Designing a nanobody against a Roadblock/LC7 domain protein

The target is a Roadblock/LC7 domain-containing protein from Rhodanobacteraceae, possibly one domain of a longer chain. Its site consists mainly of a helix near the N-terminus, the loop leading into it, and a neighboring loop and strand.

Target sequence: MNTIADKDYAAEAAVCQRHVDSLVATHTGIRGAVIATTDGFEIAAHVDSSVSVAKLAAMVSSLSALSEAVSRESKIGSSRDLMIDAESGRLLLVDASTGARKRVLAVLCDNRETLGQALWAVRSCREAILRELEGH

Starting nanobody: EVQLVESGGGVVQPGGSLRLSCAASGSISSRRIDAWYRQAPGKQRELVALILASGRTVSADSVKGRFTISRVNAKDTVYLQMNSLRPEDTALYYCYMAQPGADGVDEYWGQGTLVTVSS

Predicted structure:
């Protein structure tokens, strides 16, 4: 099928939304999650009402692009993960691409999750998303 | 169980406007994704516009700036406002909804409403 990307977008968004909703619901230290295209367009979001999803998606896309550029300039290959470790929490970005469809999963954690717990949860969420999308 | 019913299709001159409606009934989730698809004769069904659970919208490049998807949650109704219509917009238009289900995502389709743009 030659037109799969546009045809599948709504189903893609529904799959992603279910997983980000579950991630936030099952981990008390995870405050929010966003999946966006690397162009900065939201696919799914679970954040409180104080967060602009459009701004967050755009900033996450810019961070991913810069991370890739730095990794290439430093000759360490393609960027995989990015972490911002801050005073009251962490922002974790992981690649969630399937084939030509480029995506990033961004997860906001507070200090109630250890780094190991947060990384495991985020990577497990990514793998579940990728498996379900590839099975569609 | 969810049912989707489209309305608002018809015949219109090039440059004209139509508004399609899609009424949803049944067990509707606030975490749903709504979309409009279209299928012209001899072509594959294509996505026209979608509205995410957050309310953010996405449109196909071919209709960007001309078509607007919207949703009124209190009525469980989704709209497609179609402006500056062209003959190539002639198609059967379907509403689509996807929402969380027990084992993943439940998908629902309407039966379609015909839009004819005739010069």
């Amino acid at each position: 099928m030659n037109t799969i990307a546009d045809k599948d977008y709504a189903a893609e968004a529904a799959v992603c939304q279910r997983h980000v909703d579950s991630l936030v619901a099952t981990h008390t230290g995870i405050r929010g999650a966003v999946i966006a295209t690397t162009d900065g367009f939201e696919i799914a979001a679970h954040v409180d009402s104080s967060v602009s999803v459009a701004k967050l998606a755009a900033m996450v896309s810019s961070l991913s692009a810069l991370s890739e550029a730095v990794s290439r300039e430093s000759k360490i290959g393609s960027s995989r993960d990015l972490m911002i470790d801050a005073e009251s929490g962490r922002l974790l970005l992981v690649d969630a691409s399937t084939g030509a469809r480029k995506r990033v999963l961004a997860v906001l954690c507070d200090n109630r999750e250890t780094l190991g717990q947060a990384l495991w949860a985020v990577r497990s969420c990514r793998e579940a998303i990728l498996r379900e999308l590839e099975g569609h | 169980e969810v049912q989707l019913v489209e309305s608002g299709g018809g015949v219109v001159q090039p440059g004209g406007s139509l508004r399609l409606s899609c009424a949803a009934s049944g067990s509707i989730s606030s975490r749903r994704i709504d979309a409009w698809y279209r299928q012209a004769p001899g072509k594959q069904r294509e996505l026209v516009a979608l509205i995410l659970a957050s309310g953010r919208t996405v449109s196909a490049d071919s209709v960007k700036g001309r078509f607007t998807i919207s949703r009124v949650n209190a009525k469980d109704t989704v709209y497609l406002q179609m402006n500056s219509l062209r003959p190539e917009d002639t198609a059967l238009y379907y509403c689509y909804m996807a929402q969380p289900g027990a084992d993943g995502v439940d998908e629902y389709w309407g039966q379609g409403t015909l839009v004819t743009v005739s010069s």

Residues are numbered sequentially along each chain, without an antibody numbering scheme. All structures, and all verdicts on whether a change helps, harms or preserves binding, come from computation rather than measurement.

1. Problem: Binder Leu52, in CDR2, rests against target Glu42. How does L52T compare with the starting design? Solution: It is far inferior by the score, and the start remains the running best. No reliable binding arrangement emerges. Threonine is shorter and more polar, so it probably cannot supply leucine's greasy contact with this loop.

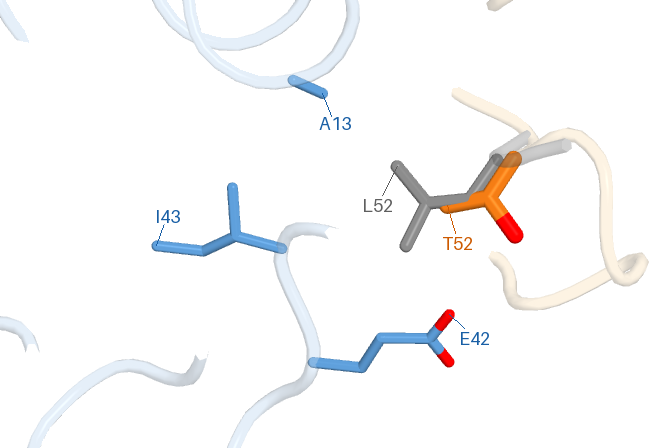
L52T, overlaid on the earlier pose near target Ala13, Glu42 and Ile43, with the old side chain gray, the new one orange and target residues blue. Throughout, dashed lines are the polar contacts of just the one model drawn; a bond that most other predictions lack is treated as absent in the text.

2. Problem: In CDR1, binder Ile33 lies on target Ala10, Ala13 and Ala14. What does I33F do? Solution: It is predicted to destabilize the complex greatly and is dropped. The nanobody's placement becomes uncertain. These alanines let the helix approach closely, likely leaving too little room for an aromatic ring.

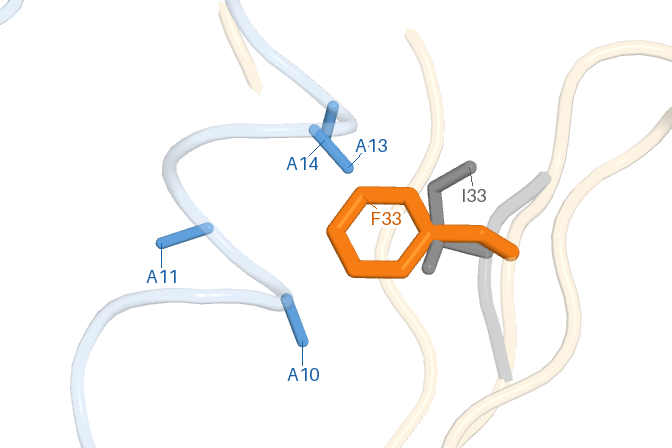
I33F, overlaid on the earlier pose beside target Ala10, Ala13 and Ala14.

3. Problem: Binder Val58, in CDR2, touches target Tyr9. What follows from V58L? Solution: The variant is superior by the score and becomes the running best. Leucine keeps Tyr9 and also reaches target Ile4, suggesting that its extra length buries more hydrophobic surface.

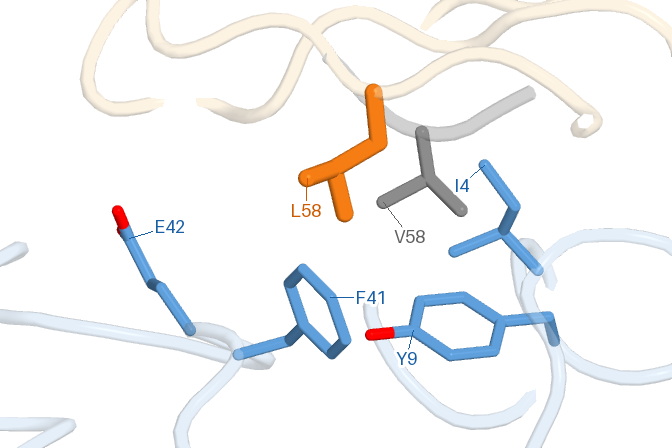
V58L with target Ile4, Tyr9, Phe41 and Glu42.

4. Problem: Binder Ala53, also in CDR2, meets target Gln17. How does A53V fare? Solution: It is predicted to stabilize the complex and joins Leu58 in the running best. The partner is still Gln17, but valine may cover the nonpolar stem of that side chain more fully.

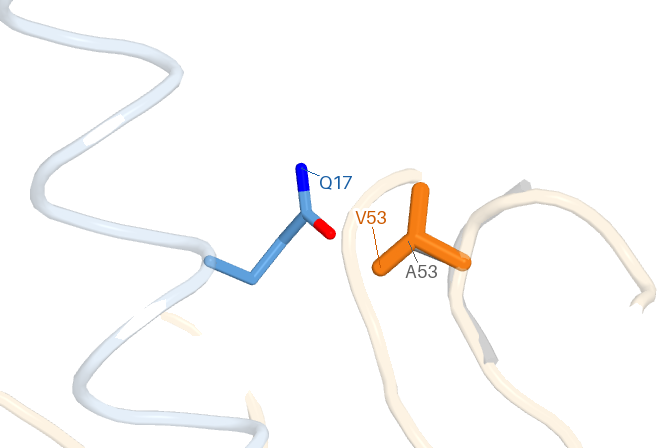
A53V beside target Gln17.

5. Problem: Binder Leu58 contacts target Ile4 and Tyr9. With Val53 in place, what does the reversal L58V do? Solution: The result is inferior by the score, so leucine stays. Valine retains Tyr9 but loses Ile4, supporting the inference that reach matters here.

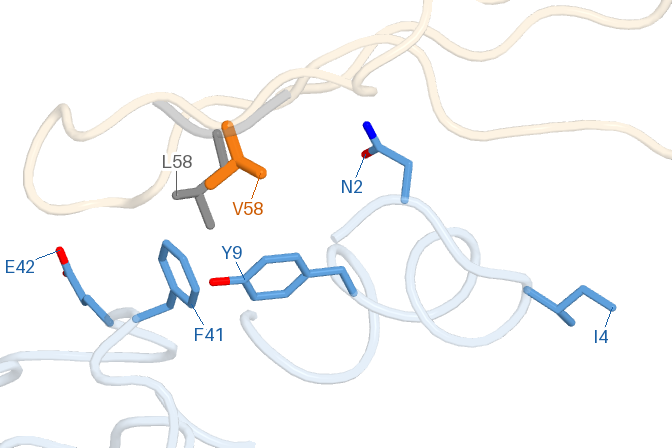
L58V with target Ile4, Tyr9 and Phe41.

6. Problem: Binder Arg56, in CDR2, initially formed a salt bridge with target Glu42 but now simply leans on it. What is the effect of R56K? Solution: The score is essentially unchanged, and the running best keeps arginine. Lysine preserves the positive charge yet only grazes Glu42, so close contact from this position seems to contribute little.

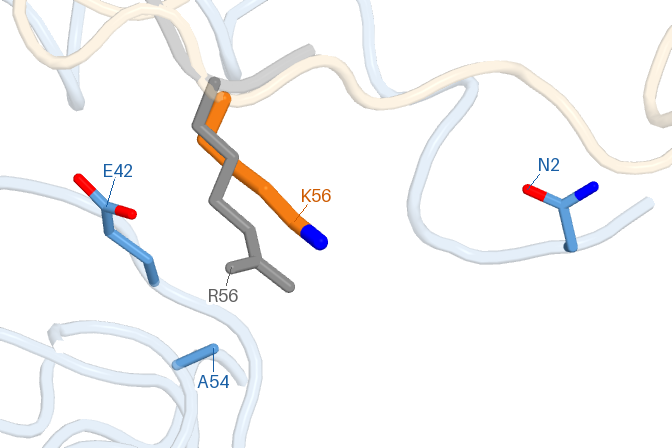
R56K near target Asn2, Glu42 and Ala54.

7. Problem: Binder Tyr96, at the base of CDR3, sits against target Ala10. How does Y96I compare? Solution: A large destabilization of the complex is predicted, and tyrosine stays. Isoleucine makes no lasting contact with the target. It is probably too short to span the gap that the ring fills.

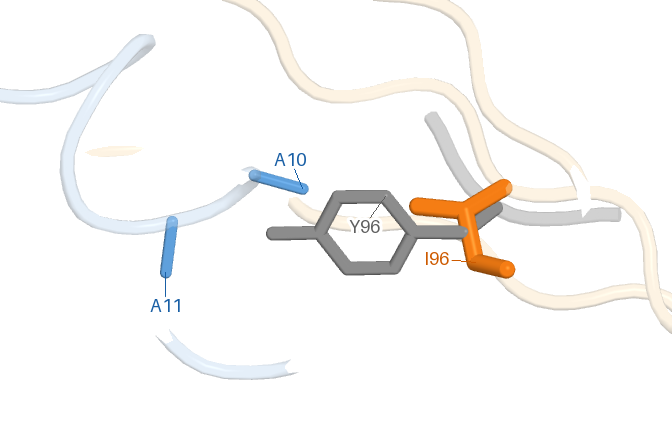
Y96I near target Ala10 and Ala11.

8. Problem: Binder Val53 rests on target Gln17. What happens with V53L? Solution: This variant is far inferior by the score and is discarded. No dependable pose is found for it. The space that accepts valine may be too tight for the longer leucine.

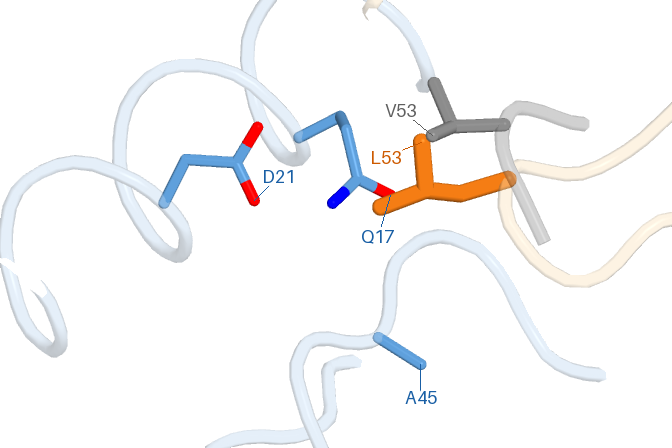
V53L, overlaid on the earlier pose near target Gln17, Asp21 and Ala45.

9. Problem: Binder Leu50, at the start of CDR2, touches target Tyr9 and Ala10. What does L50P do? Solution: It is predicted to destabilize the complex severely, so leucine stays. Proline has no persistent target contact, and the nanobody shifts. Binder Tyr37 loses both its packing against target Lys7 and its hydrogen bond to that residue's backbone, while binder Tyr96 leaves Ala10. Proline lacks a backbone NH and may distort the strand supporting this face.

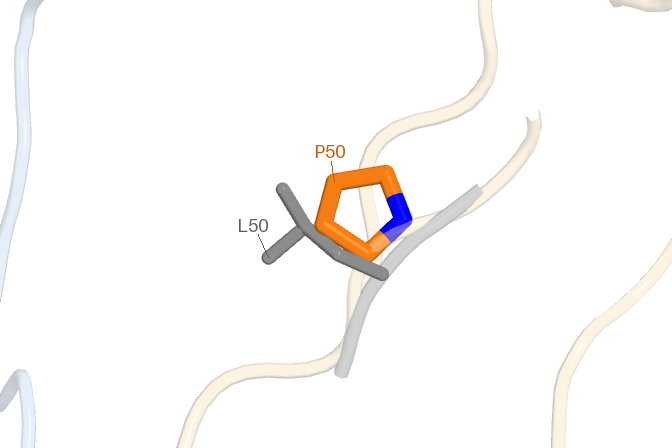
L50P, with the old binder overlaid on the new pose and no target residue near enough to draw.

10. Problem: Binder Arg31, in CDR1, forms a salt bridge with target Asp21. How does R31L fare? Solution: By the score it is greatly inferior, and arginine is retained. The modelled complex has no trustworthy arrangement. Leucine cannot pair with a carboxylate, so the change likely removes an electrostatic anchor.

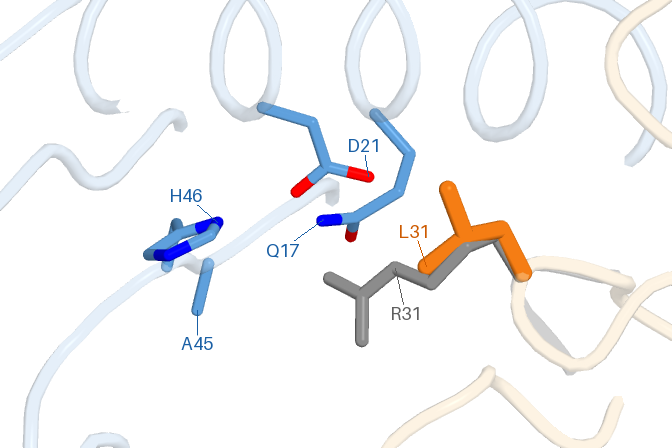
R31L, overlaid on the earlier pose near target Gln17, Asp21, Ala45 and His46.

11. Problem: Binder Val53 contacts target Gln17. What follows from V53S? Solution: The change is predicted to destabilize the complex and is not kept. Serine still touches Gln17, so the identity of the partner does not explain the loss. Together with the alanine and leucine results, it suggests a snug space that valine fills best.

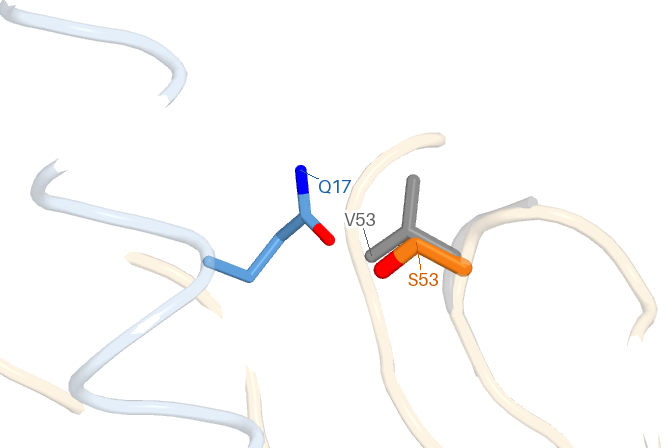
V53S beside target Gln17.

12. Problem: Binder Val105, in CDR3, lies against target Ala14 and Val15. What does V105M do? Solution: It is inferior by the score, and valine stays. Methionine keeps those partners and adds target Ala11, so the contacts alone do not account for the result. Holding its flexible chain still may cost more than the extra contact returns.

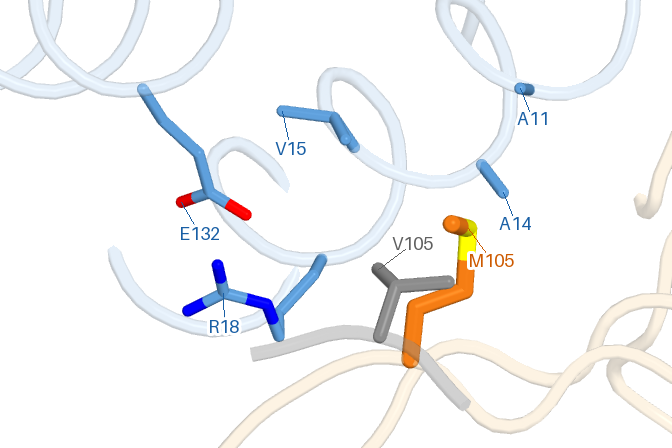
V105M with target Ala11, Ala14, Val15 and Arg18.

13. Problem: In the running best, binder Ile33 covers target Ala13 and Ala14. How does I33A compare? Solution: Strong destabilization of the complex is predicted, and isoleucine is kept. The variant cannot be placed on the target with confidence. Alanine probably leaves a gap where phenylalanine was too bulky, pointing to a narrow size preference.

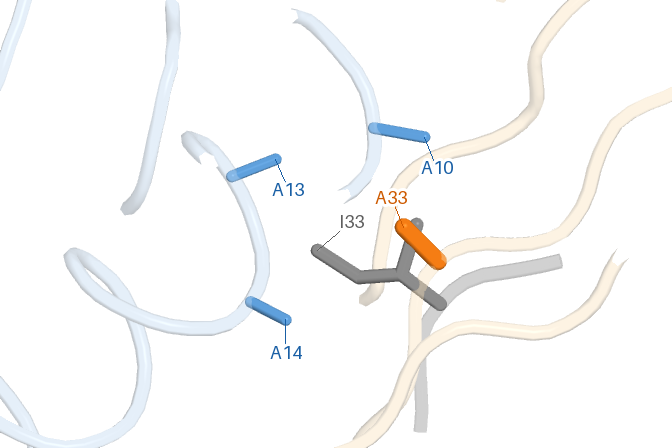
I33A near target Ala10, Ala13 and Ala14.

14. Problem: Binder Gly101, in CDR3, has no consistent target contact. What is the effect of G101L? Solution: The variant is about level by the score and is not adopted. Leucine just brushes target Arg18, while framework Leu47 of the binder picks up target Tyr9. Position 101 probably lies too near the rim for added bulk to matter.

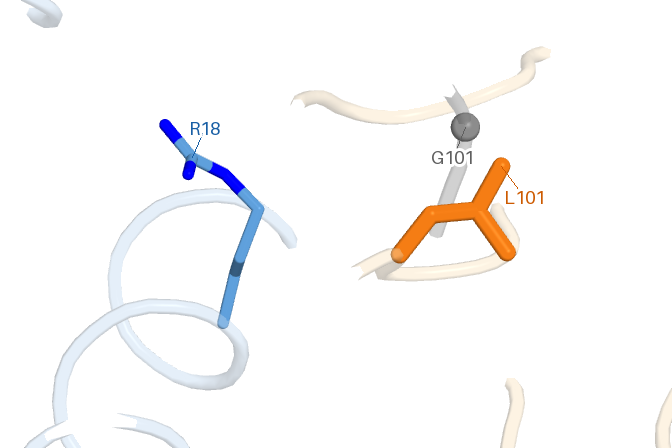
G101L near target Arg18, with the old binder overlaid on the new pose.

15. Problem: Binder Arg56 leans on target Glu42. What happens with R56G? Solution: The change is predicted to stabilize the complex and enters the running best. Glycine hardly meets Glu42, but binder Leu58 gains contact with target Phe41. Since lysine made no difference, removing a long side chain or freeing the backbone may be what lets CDR2 settle closer.

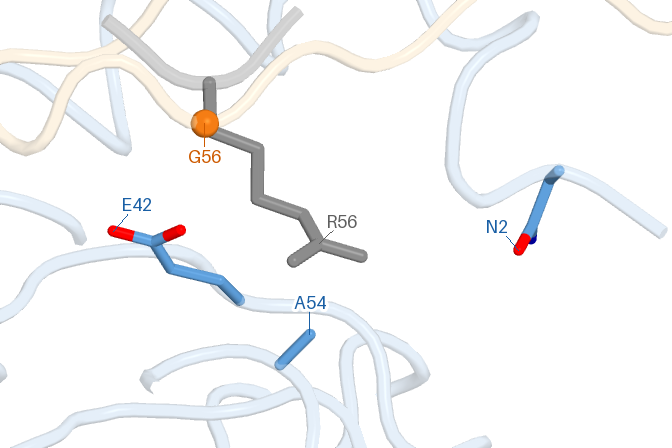
R56G near target Asn2, Glu42 and Ala54.

The best design overall carries V58L, A53V and R56G. It is far superior to the start by the score, and its interface is predicted with confidence.

Final nanobody: EVQLVESGGGVVQPGGSLRLSCAASGSISSRRIDAWYRQAPGKQRELVALILVSGGTLSADSVKGRFTISRVNAKDTVYLQMNSLRPEDTALYYCYMAQPGADGVDEYWGQGTLVTVSS

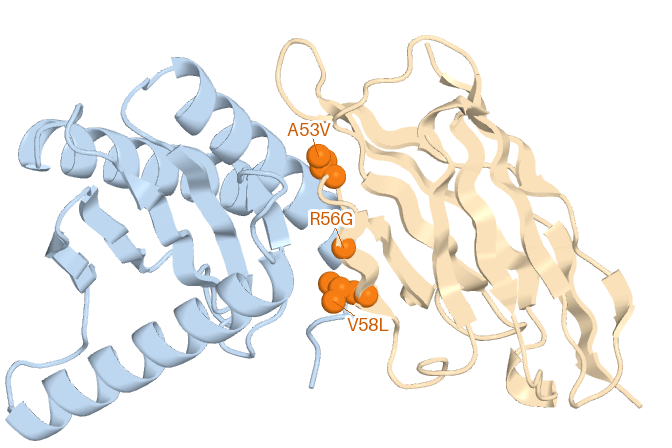
The final complex, with the target pale blue, the binder pale orange and the changed side chains as orange spheres.

Along the target's helix, the predictions favor a close fit and a charge pair. Binder position 31 prefers arginine opposite target Asp21, position 33 a medium-sized isoleucine over Ala13 and Ala14, and position 96 a tyrosine that reaches Ala10. Compact valines suit binder position 53, against target Gln17, and position 105, against Ala14 and Val15.

Around the target's loops, the predictions favor leucines at binder positions 50, 52 and 58, which together cover target Ile4, Tyr9, Ala10, Phe41, Glu42 and Ile43, with glycine at binder position 56. The final model also retains hydrogen bonds from binder Tyr37 to the target's Lys7 backbone, binder Ser54 to target Glu42, and the binder's Gly104 backbone to target Arg18, though no step changes those residues.

In the binder, the predictions argue against removing the charge at 31, placing proline at 50, shortening 52, 58 or 96, and moving to much larger or smaller side chains at 33 or 53. Extra bulk brings no predicted gain at 101 and a predicted loss at 105.